# Designing a minibinder for a PqqD family protein

Target, a PqqD family protein from Micrococcaceae: MDKWYRPSGIAFELCEEAVYVLDLRDLQGDLRPRALQGPAAAIWLTLGTVDSPCPELDLVKSVAEEYGMELHEIEGPALDFLRDLESAGLAERMHA

Starting binder, 64 residues long: SRFASQAEIAASMSPEEREAFRRRIADNLASGKYIVDALEDNEDLSEEEKKRHRKPGEKLLSRL

A model of the two together, with the target as the first chain:
Amino acid sequence: MDKWYRPSGIAFELCEEAVYVLDLRDLQGDLRPRALQGPAAAIWLTLGTVDSPCPELDLVKSVAEEYGMELHEIEGPALDFLRDLESAGLAERMHA
Amino acid sequence: SRFASQAEIAASMSPEEREAFRRRIADNLASGKYIVDALEDNEDLSEEEKKRHRKPGEKLLSRL
Repeated sequence: MDKWYRPSGIAFELCEEAVYVLDLRDLQGDLRPRALQGPAAAIWLTLGTVDSPCPELDLVKSVAEEYGMELHEIEGPALDFLRDLESAGLAERMHA
Repeated sequence: SRFASQAEIAASMSPEEREAFRRRIADNLASGKYIVDALEDNEDLSEEEKKRHRKPGEKLLSRL
């Protein structure tokens, strides 16, 4: 089972149920803050660290519980979102 | 954690409203609509949304 973590070097702030993130490693590009809203913020805040990555199932369970949803209702969408974070460099996975 | 707060909000809805809420959450999460560029030049944002994002964005940029 994959485990997920926030790479070091990403600054973030929680404000009014959104998480604002900025990748401090991207010194060559436009430094563009992004807002993660609602369940995206919940997923971001549940990611682990490189030393203690969070199991994928625990991420999905946490967001399902917070939103009163069944796993099957949100598992696919949550995994799609995790892949979006990975593509943006905001999350990384560790294969078992 | 806001688990009880979000679940309680959903529990106060009619069954039809709750189903629409769940579908919207799933659809928006899958499509990436919960990620928004929090930039002053983002023309897709209203002025109210830009004001909401301005201070958190400035705080993040100050960490450079």

The binder's first two helices meet a helical face of the target that includes Pro39, Tyr67, Pro77 and Phe81. Its short strand pairs with the target's backbone at Ala35, and its third helix lies across target Tyr20, Val21 and Leu22. All structures and outcomes here come from computation, not measurement.

Each design changes the template, meaning the best binder so far, and is compared with it.

## The strand and its neighbours

Q: Binder Ile35, in the strand, rests against target Arg34, Leu36 and Phe81. What does p.Ile35Met do?

A: It is predicted to strengthen binding, and this design becomes the template. Met35 keeps those contacts and also reaches target Asp84. Its longer, flexible side chain probably fits this largely hydrophobic patch better.

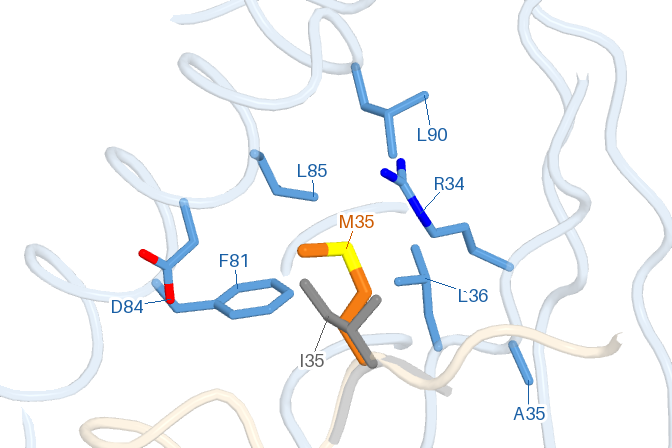
p.Ile35Met near target Arg34, Leu36, Phe81 and Asp84, with the old side chain gray, the new one orange and target residues blue. The close-ups each come from a single predicted structure, whose polar contacts are dashed; a bond that most other predictions lack is treated as absent in the text.

Q: Phe3, near the binder's N-terminus, touches target Leu14, Glu17, Ala41 and Leu45. How does p.Phe3Leu fare?

A: The change is predicted to be harmless but brings no gain, so the template stays. Leu3 only grazes target Glu66, suggesting that the ring's contacts contribute little.

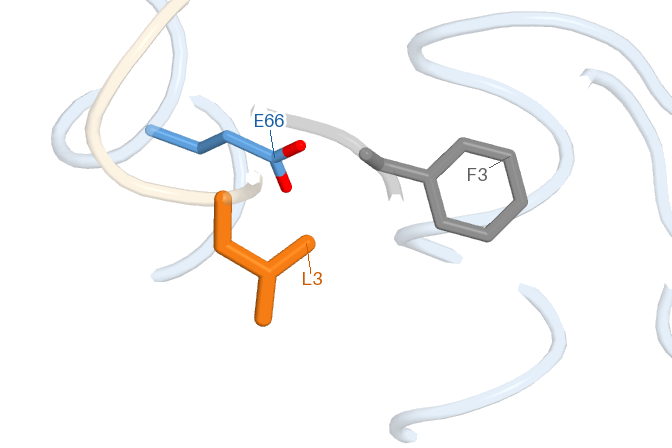
p.Phe3Leu beside target Glu66, with the old binder laid onto the new pose.

Q: What about p.Gln6Lys/p.Asp37Tyr/p.Ala38His? Gln6, in the first helix, contacts target Glu66 and Tyr67. Asp37, in the strand, forms salt bridges with target Arg32 and Arg34. Ala38 touches target Tyr20 and hydrogen-bonds to Pro33, backbone to backbone.

A: The set is predicted to weaken binding greatly and is dropped. No reliable pose emerges. Adjacent bulky rings may crowd the end of the strand, though no single change can be blamed.

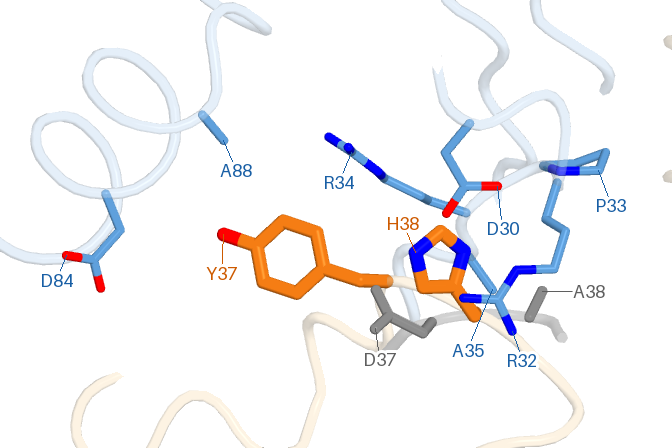
p.Ala38His and p.Asp37Tyr near target Arg32, Pro33 and Arg34.

Q: The next design is p.Tyr34Ile/p.Asp37Leu/p.Leu60Ile. Tyr34, just before the strand, covers target Gln37 and Pro39, Asp37 pairs with the target arginines, and Leu60, in the third helix, lies over target Ala11 to Glu13 and Tyr20 to Leu22. What follows?

A: It is predicted to be very harmful and is discarded. With the pose uncertain, the cause is too. An aromatic surface and a charge are lost together, and isoleucine suits a helix less well than leucine.

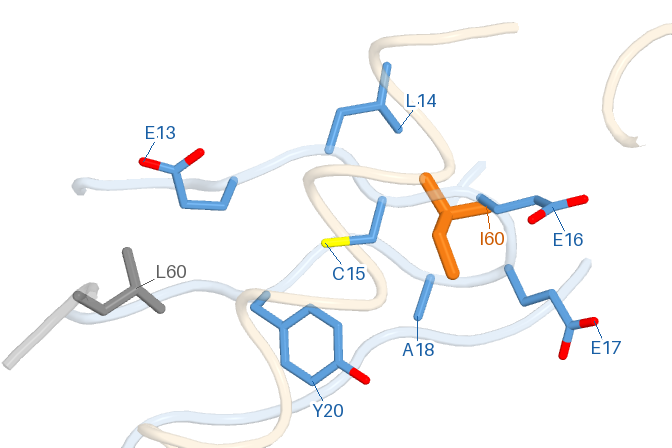
p.Leu60Ile near target Glu13, Cys15 and Tyr20, with the variant laid onto the earlier pose.

## The helices and the strand between them

Q: Ala7 makes a backbone hydrogen bond to target Glu66, and Ala38 to target Pro33. Leu29, in the second helix, nestles among target Pro39, Ile43, Ile74, Pro77, Ala78 and Phe81. What comes of p.Ala7Gln/p.Leu29Ala/p.Ala38Gly?

A: Binding is predicted to weaken sharply, and the template stands. The binder finds no convincing placement. Alanine at 29 would leave a hydrophobic pocket largely empty, and glycine at 38 may loosen the backbone, but these effects are not separated.

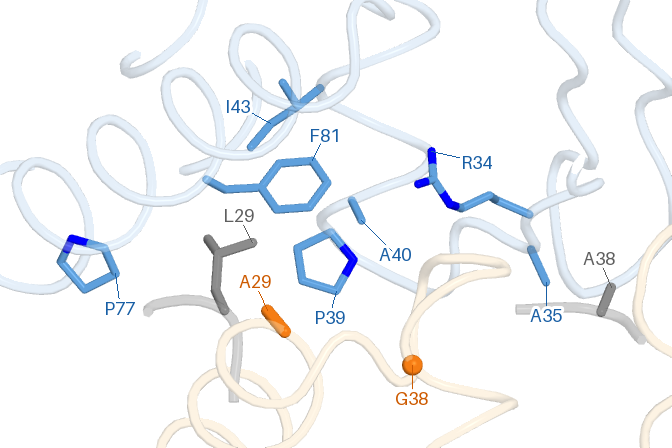
p.Leu29Ala and p.Ala38Gly near target Ala35, Pro39, Ile43 and Phe81, with the variant laid onto the earlier pose.

Q: How does p.Gln6Glu/p.Phe21Arg/p.Pro56Glu compare? Gln6 and, in the second helix, Phe21 both lean on target Tyr67, while Pro56, in the third, touches target Cys15 and Tyr20.

A: Together they are predicted to be helpful, and all enter the template. Glu6 still meets Tyr67, though near the like-charged target Glu17. Arg21 only brushes Tyr67, and Glu56 keeps the proline's partners. Binder Arg52 and His53 newly reach target Glu16 and Ala35 respectively, while Asp37 loses target Arg34. Removing proline may steady the third helix, but the credit belongs to the set.

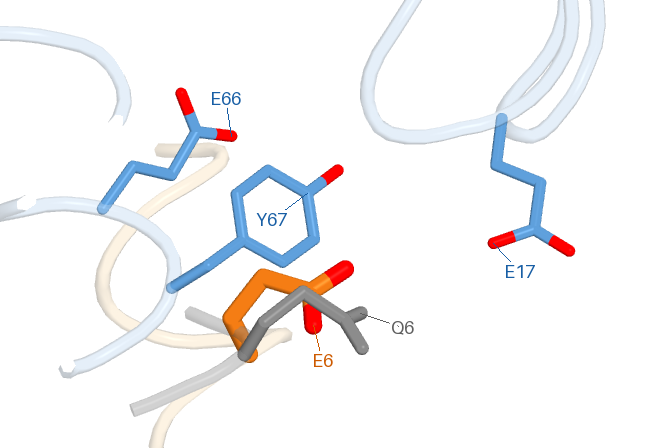
p.Gln6Glu near target Glu17, Glu66 and Tyr67.

Q: Met35 lies against target Arg34, Leu36, Phe81 and Asp84. What is the effect of p.Met35Trp?

A: This change alone is predicted to weaken binding severely, so methionine stays. No dependable pose is found. A patch that accepts isoleucine and favors methionine probably lacks room for a rigid double ring.

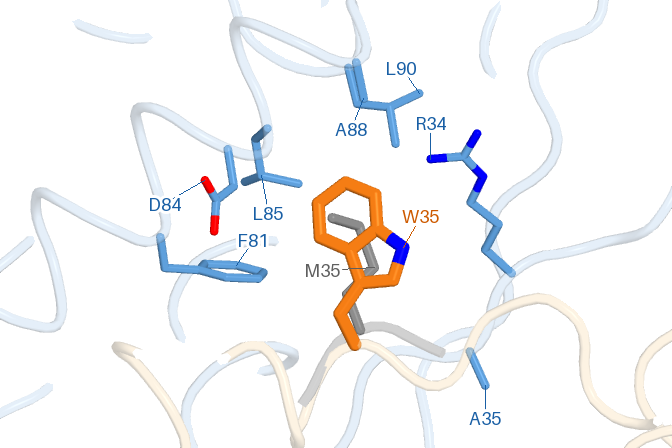
p.Met35Trp near target Arg34, Phe81, Asp84 and Leu85.

Q: Arg21 skims target Tyr67, Ala38 sits against target Pro33 and Arg34, and Arg63, in the third helix, forms a salt bridge with target Glu13. Where does p.Arg21Asn/p.Ala38Glu/p.Arg63His lead?

A: The combination is predicted to be very harmful and is not kept. Asn21 and Glu38 make no lasting target contact, and His63 hardly reaches Glu13. Losing that salt bridge and the backbone bond from 38 to Pro33 may outweigh Asp37's regained pairing with target Arg34.

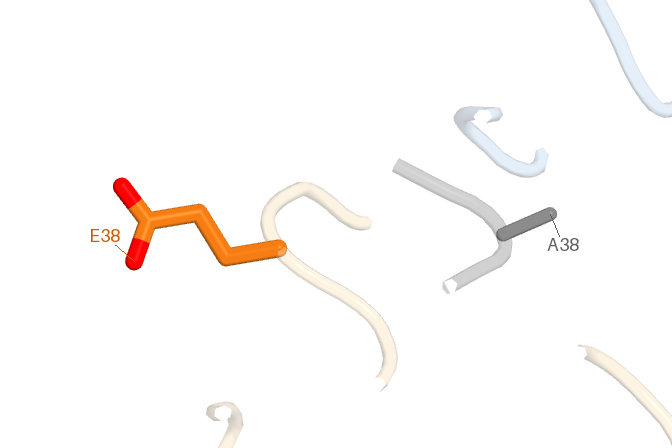
p.Ala38Glu, with the old binder laid onto the new pose and no target residue close enough to draw.

Q: Glu6 touches target Tyr67 and sits near target Glu17. What does p.Glu6Ala do?

A: It is predicted to leave binding about the same, and Glu6 remains. Alanine keeps the Tyr67 contact without the like-charge pairing, so neither the long side chain nor its charge seems to matter much.

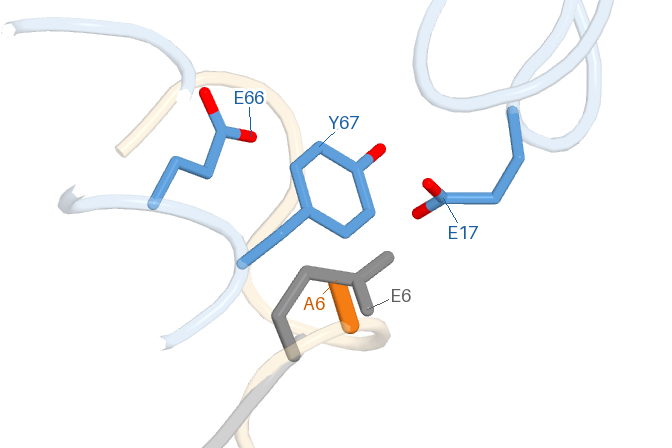
p.Glu6Ala near target Glu17, Glu66 and Tyr67.

## The third helix and the loops

Q: What happens with p.Gly32His/p.Glu56Val/p.Leu64Trp? Gly32, in a loop, lightly touches target Asp84, Glu56 meets target Cys15 and Tyr20, and the terminal Leu64 rests on target Leu31.

A: These changes are predicted to weaken binding greatly and are set aside. The pose becomes unreliable, leaving no contacts to explain why. The loop may need glycine's flexibility, valine is a poor helix former, and tryptophan may be too large.

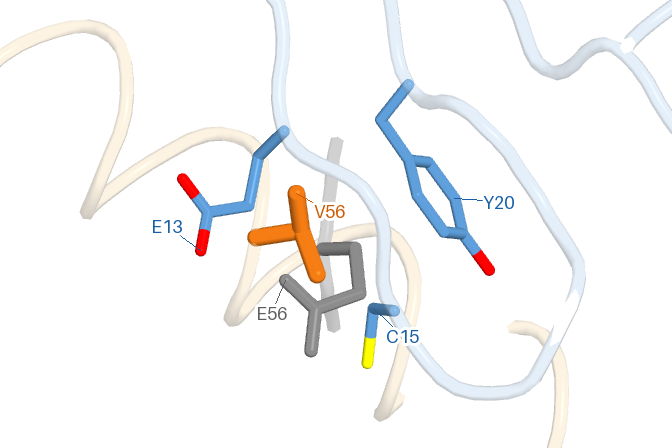
p.Glu56Val near target Glu13, Cys15 and Tyr20.

Q: In this template Phe3 touches target Glu66, Arg21 grazes target Tyr67, and Leu61, in the third helix, contacts target Leu22 and Pro33. How does p.Phe3Leu/p.Arg21Gln/p.Leu61Val fare?

A: The design is predicted to be harmful, and the template is retained. Leu3 and Gln21 have no stable target contact, and Val61 keeps Pro33 but trades Leu22 for target Leu31. Binder Arg52 gains a salt bridge with target Glu16. Since p.Phe3Leu was tolerated earlier, the shorter side chains at 21 and 61 are likelier causes.

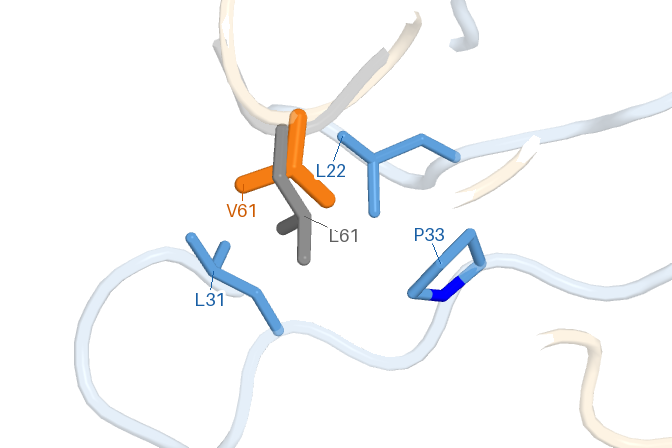
p.Leu61Val near target Leu22, Leu31 and Pro33.

## The second helix and the strand

Q: Ala26, in the second helix, touches target Pro77. Tyr34 covers target Gln37, Pro39 and Ala40, and Asp37 pairs with target Arg32. What results from p.Ala26Glu/p.Tyr34Ala/p.Asp37Asn?

A: Binding is predicted to weaken markedly, and nothing is carried forward. There is no trustworthy pose. Losing the tyrosine ring is a plausible cause, as is putting a charge against a proline on the target's acidic helix.

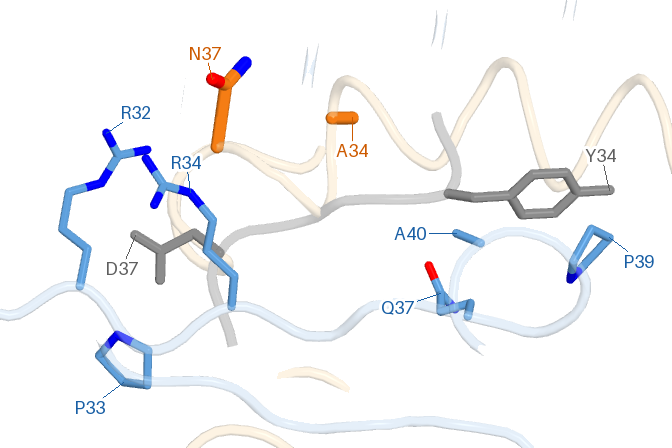
p.Tyr34Ala and p.Asp37Asn near target Arg32, Gln37, Pro39 and Ala40, with the variant laid onto the earlier pose.

Q: And p.Ala26Val/p.Lys33Gly/p.Gly57Ser? Ala26 meets target Pro77, while Lys33, in a loop, and Gly57, in the third helix, just reach target Gln37 and Pro33 respectively.

A: This set is predicted to be very harmful and is rejected. Val26 and Gly33 keep the same partners, and Ser57 sits more firmly against Pro33, so the contacts do not explain the drop. Strain within the binder is one possibility.

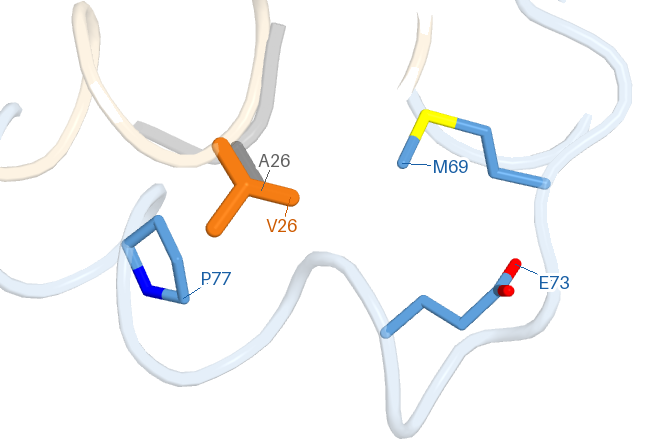
p.Ala26Val near target Met69, Glu73 and Pro77.

Q: Leu29 occupies the pocket by target Ile43 and Phe81, Met35 lies on target Leu36 and Phe81, and Leu61 touches target Leu22 and Pro33. What does p.Leu29Phe/p.Met35Ile/p.Leu61Tyr do?

A: It is predicted to weaken binding substantially, so the template holds. No clear pose forms. Isoleucine at 35 gives up the earlier gain but was compatible with the starting pose, so crowding by the rings at 29 or 61 seems the larger problem.

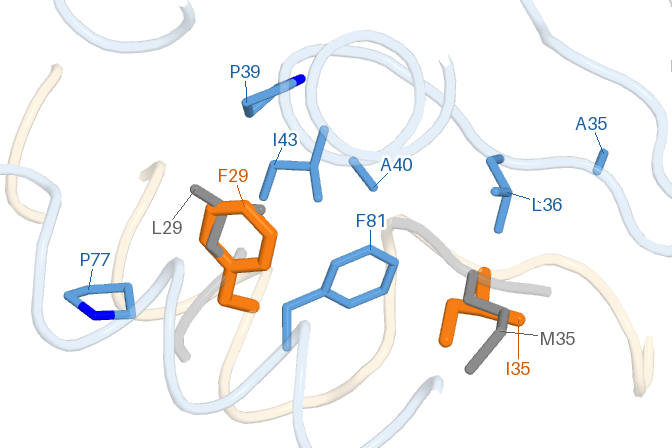
p.Leu29Phe and p.Met35Ile near target Leu36, Pro39, Ile43 and Phe81.

Q: In the second helix, Arg22 touches target Met69 and forms a salt bridge with target Glu73, and Ala30 touches target Pro77. Glu40, in a loop, has no regular target contact. What about p.Arg22Asp/p.Ala30Gly/p.Glu40Gly?

A: The trio is predicted to strengthen binding and becomes the template. The changed residues hardly explain this: Asp22 keeps Met69 but faces Glu73 with a like charge, Gly30 only skims target Pro77 and Asp80, and Gly40 stays clear.

A small shift in pose may be responsible. Binder Ala7 and Arg21 gain hydrogen bonds to the backbone of target Glu66 and Tyr67 respectively, and Arg52 gains a salt bridge with target Glu16. Binder Glu6 and Glu19 no longer sit close to acidic target residues.

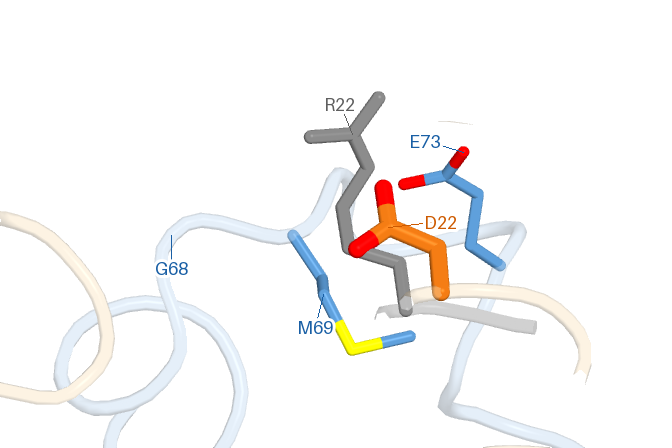
p.Arg22Asp near target Gly68, Met69 and Glu73.

Q: Asp37 forms a salt bridge with target Arg32. What is the effect of p.Asp37His?

A: It is predicted to be harmless, with no advantage, so Asp37 stays. His37 leans on Arg32 and hydrogen-bonds to the backbone of target Pro33. The salt bridge appears replaceable, so its loss alone probably does not explain the earlier designs that changed this position.

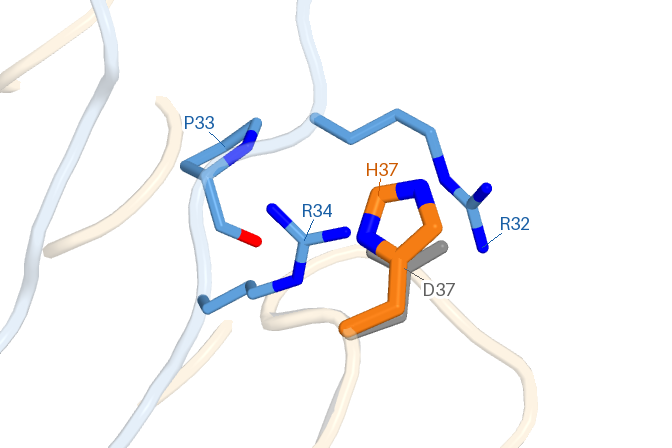
p.Asp37His near target Arg32, Pro33 and Arg34.

## The whole interface

The best design carries p.Gln6Glu/p.Phe21Arg/p.Arg22Asp/p.Ala30Gly/p.Ile35Met/p.Glu40Gly/p.Pro56Glu. It is predicted to bind far better than the starting binder, with a confidently modelled interface.

Its sequence: SRFASEAEIAASMSPEEREARDRRIADNLGSGKYMVDALGDNEDLSEEEKKRHRKEGEKLLSRL

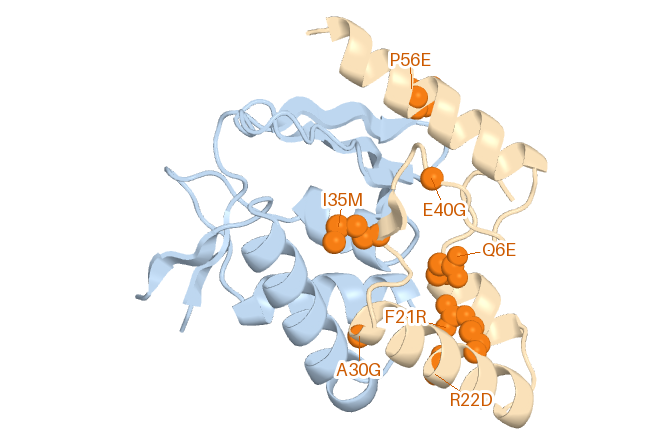
The final complex, with the target pale blue, the binder pale orange and side chains that differ from the start as orange spheres.

The predictions favor medium-sized hydrophobic side chains at the centre: binder Leu29 in the pocket around target Ile43 and Phe81, and Met35 against target Leu36 and Phe81. Position 35 gives the clearest evidence, with methionine ahead of isoleucine and tryptophan strongly disfavored.

They also favor keeping the backbone hydrogen bonds from binder Tyr34, Val36 and Ala38 to target Gln37, Ala35 and Pro33, with an aromatic ring at 34 and alanine at 38. On the third helix, Leu60, Leu61 and Leu64 gather around target Leu22, His53 hydrogen-bonds to target Tyr20 and Gln37, and Arg52 pairs with target Glu16.

Binder positions 3, 6 and 37 allow some variation, and a salt bridge from 22 appears unnecessary. Beyond tryptophan at 35, the predictions argue against resizing Leu29 or Leu61, removing the ring at 34, and replacing Ala26 or Ala38, though those cautions rest on designs with several changes at once.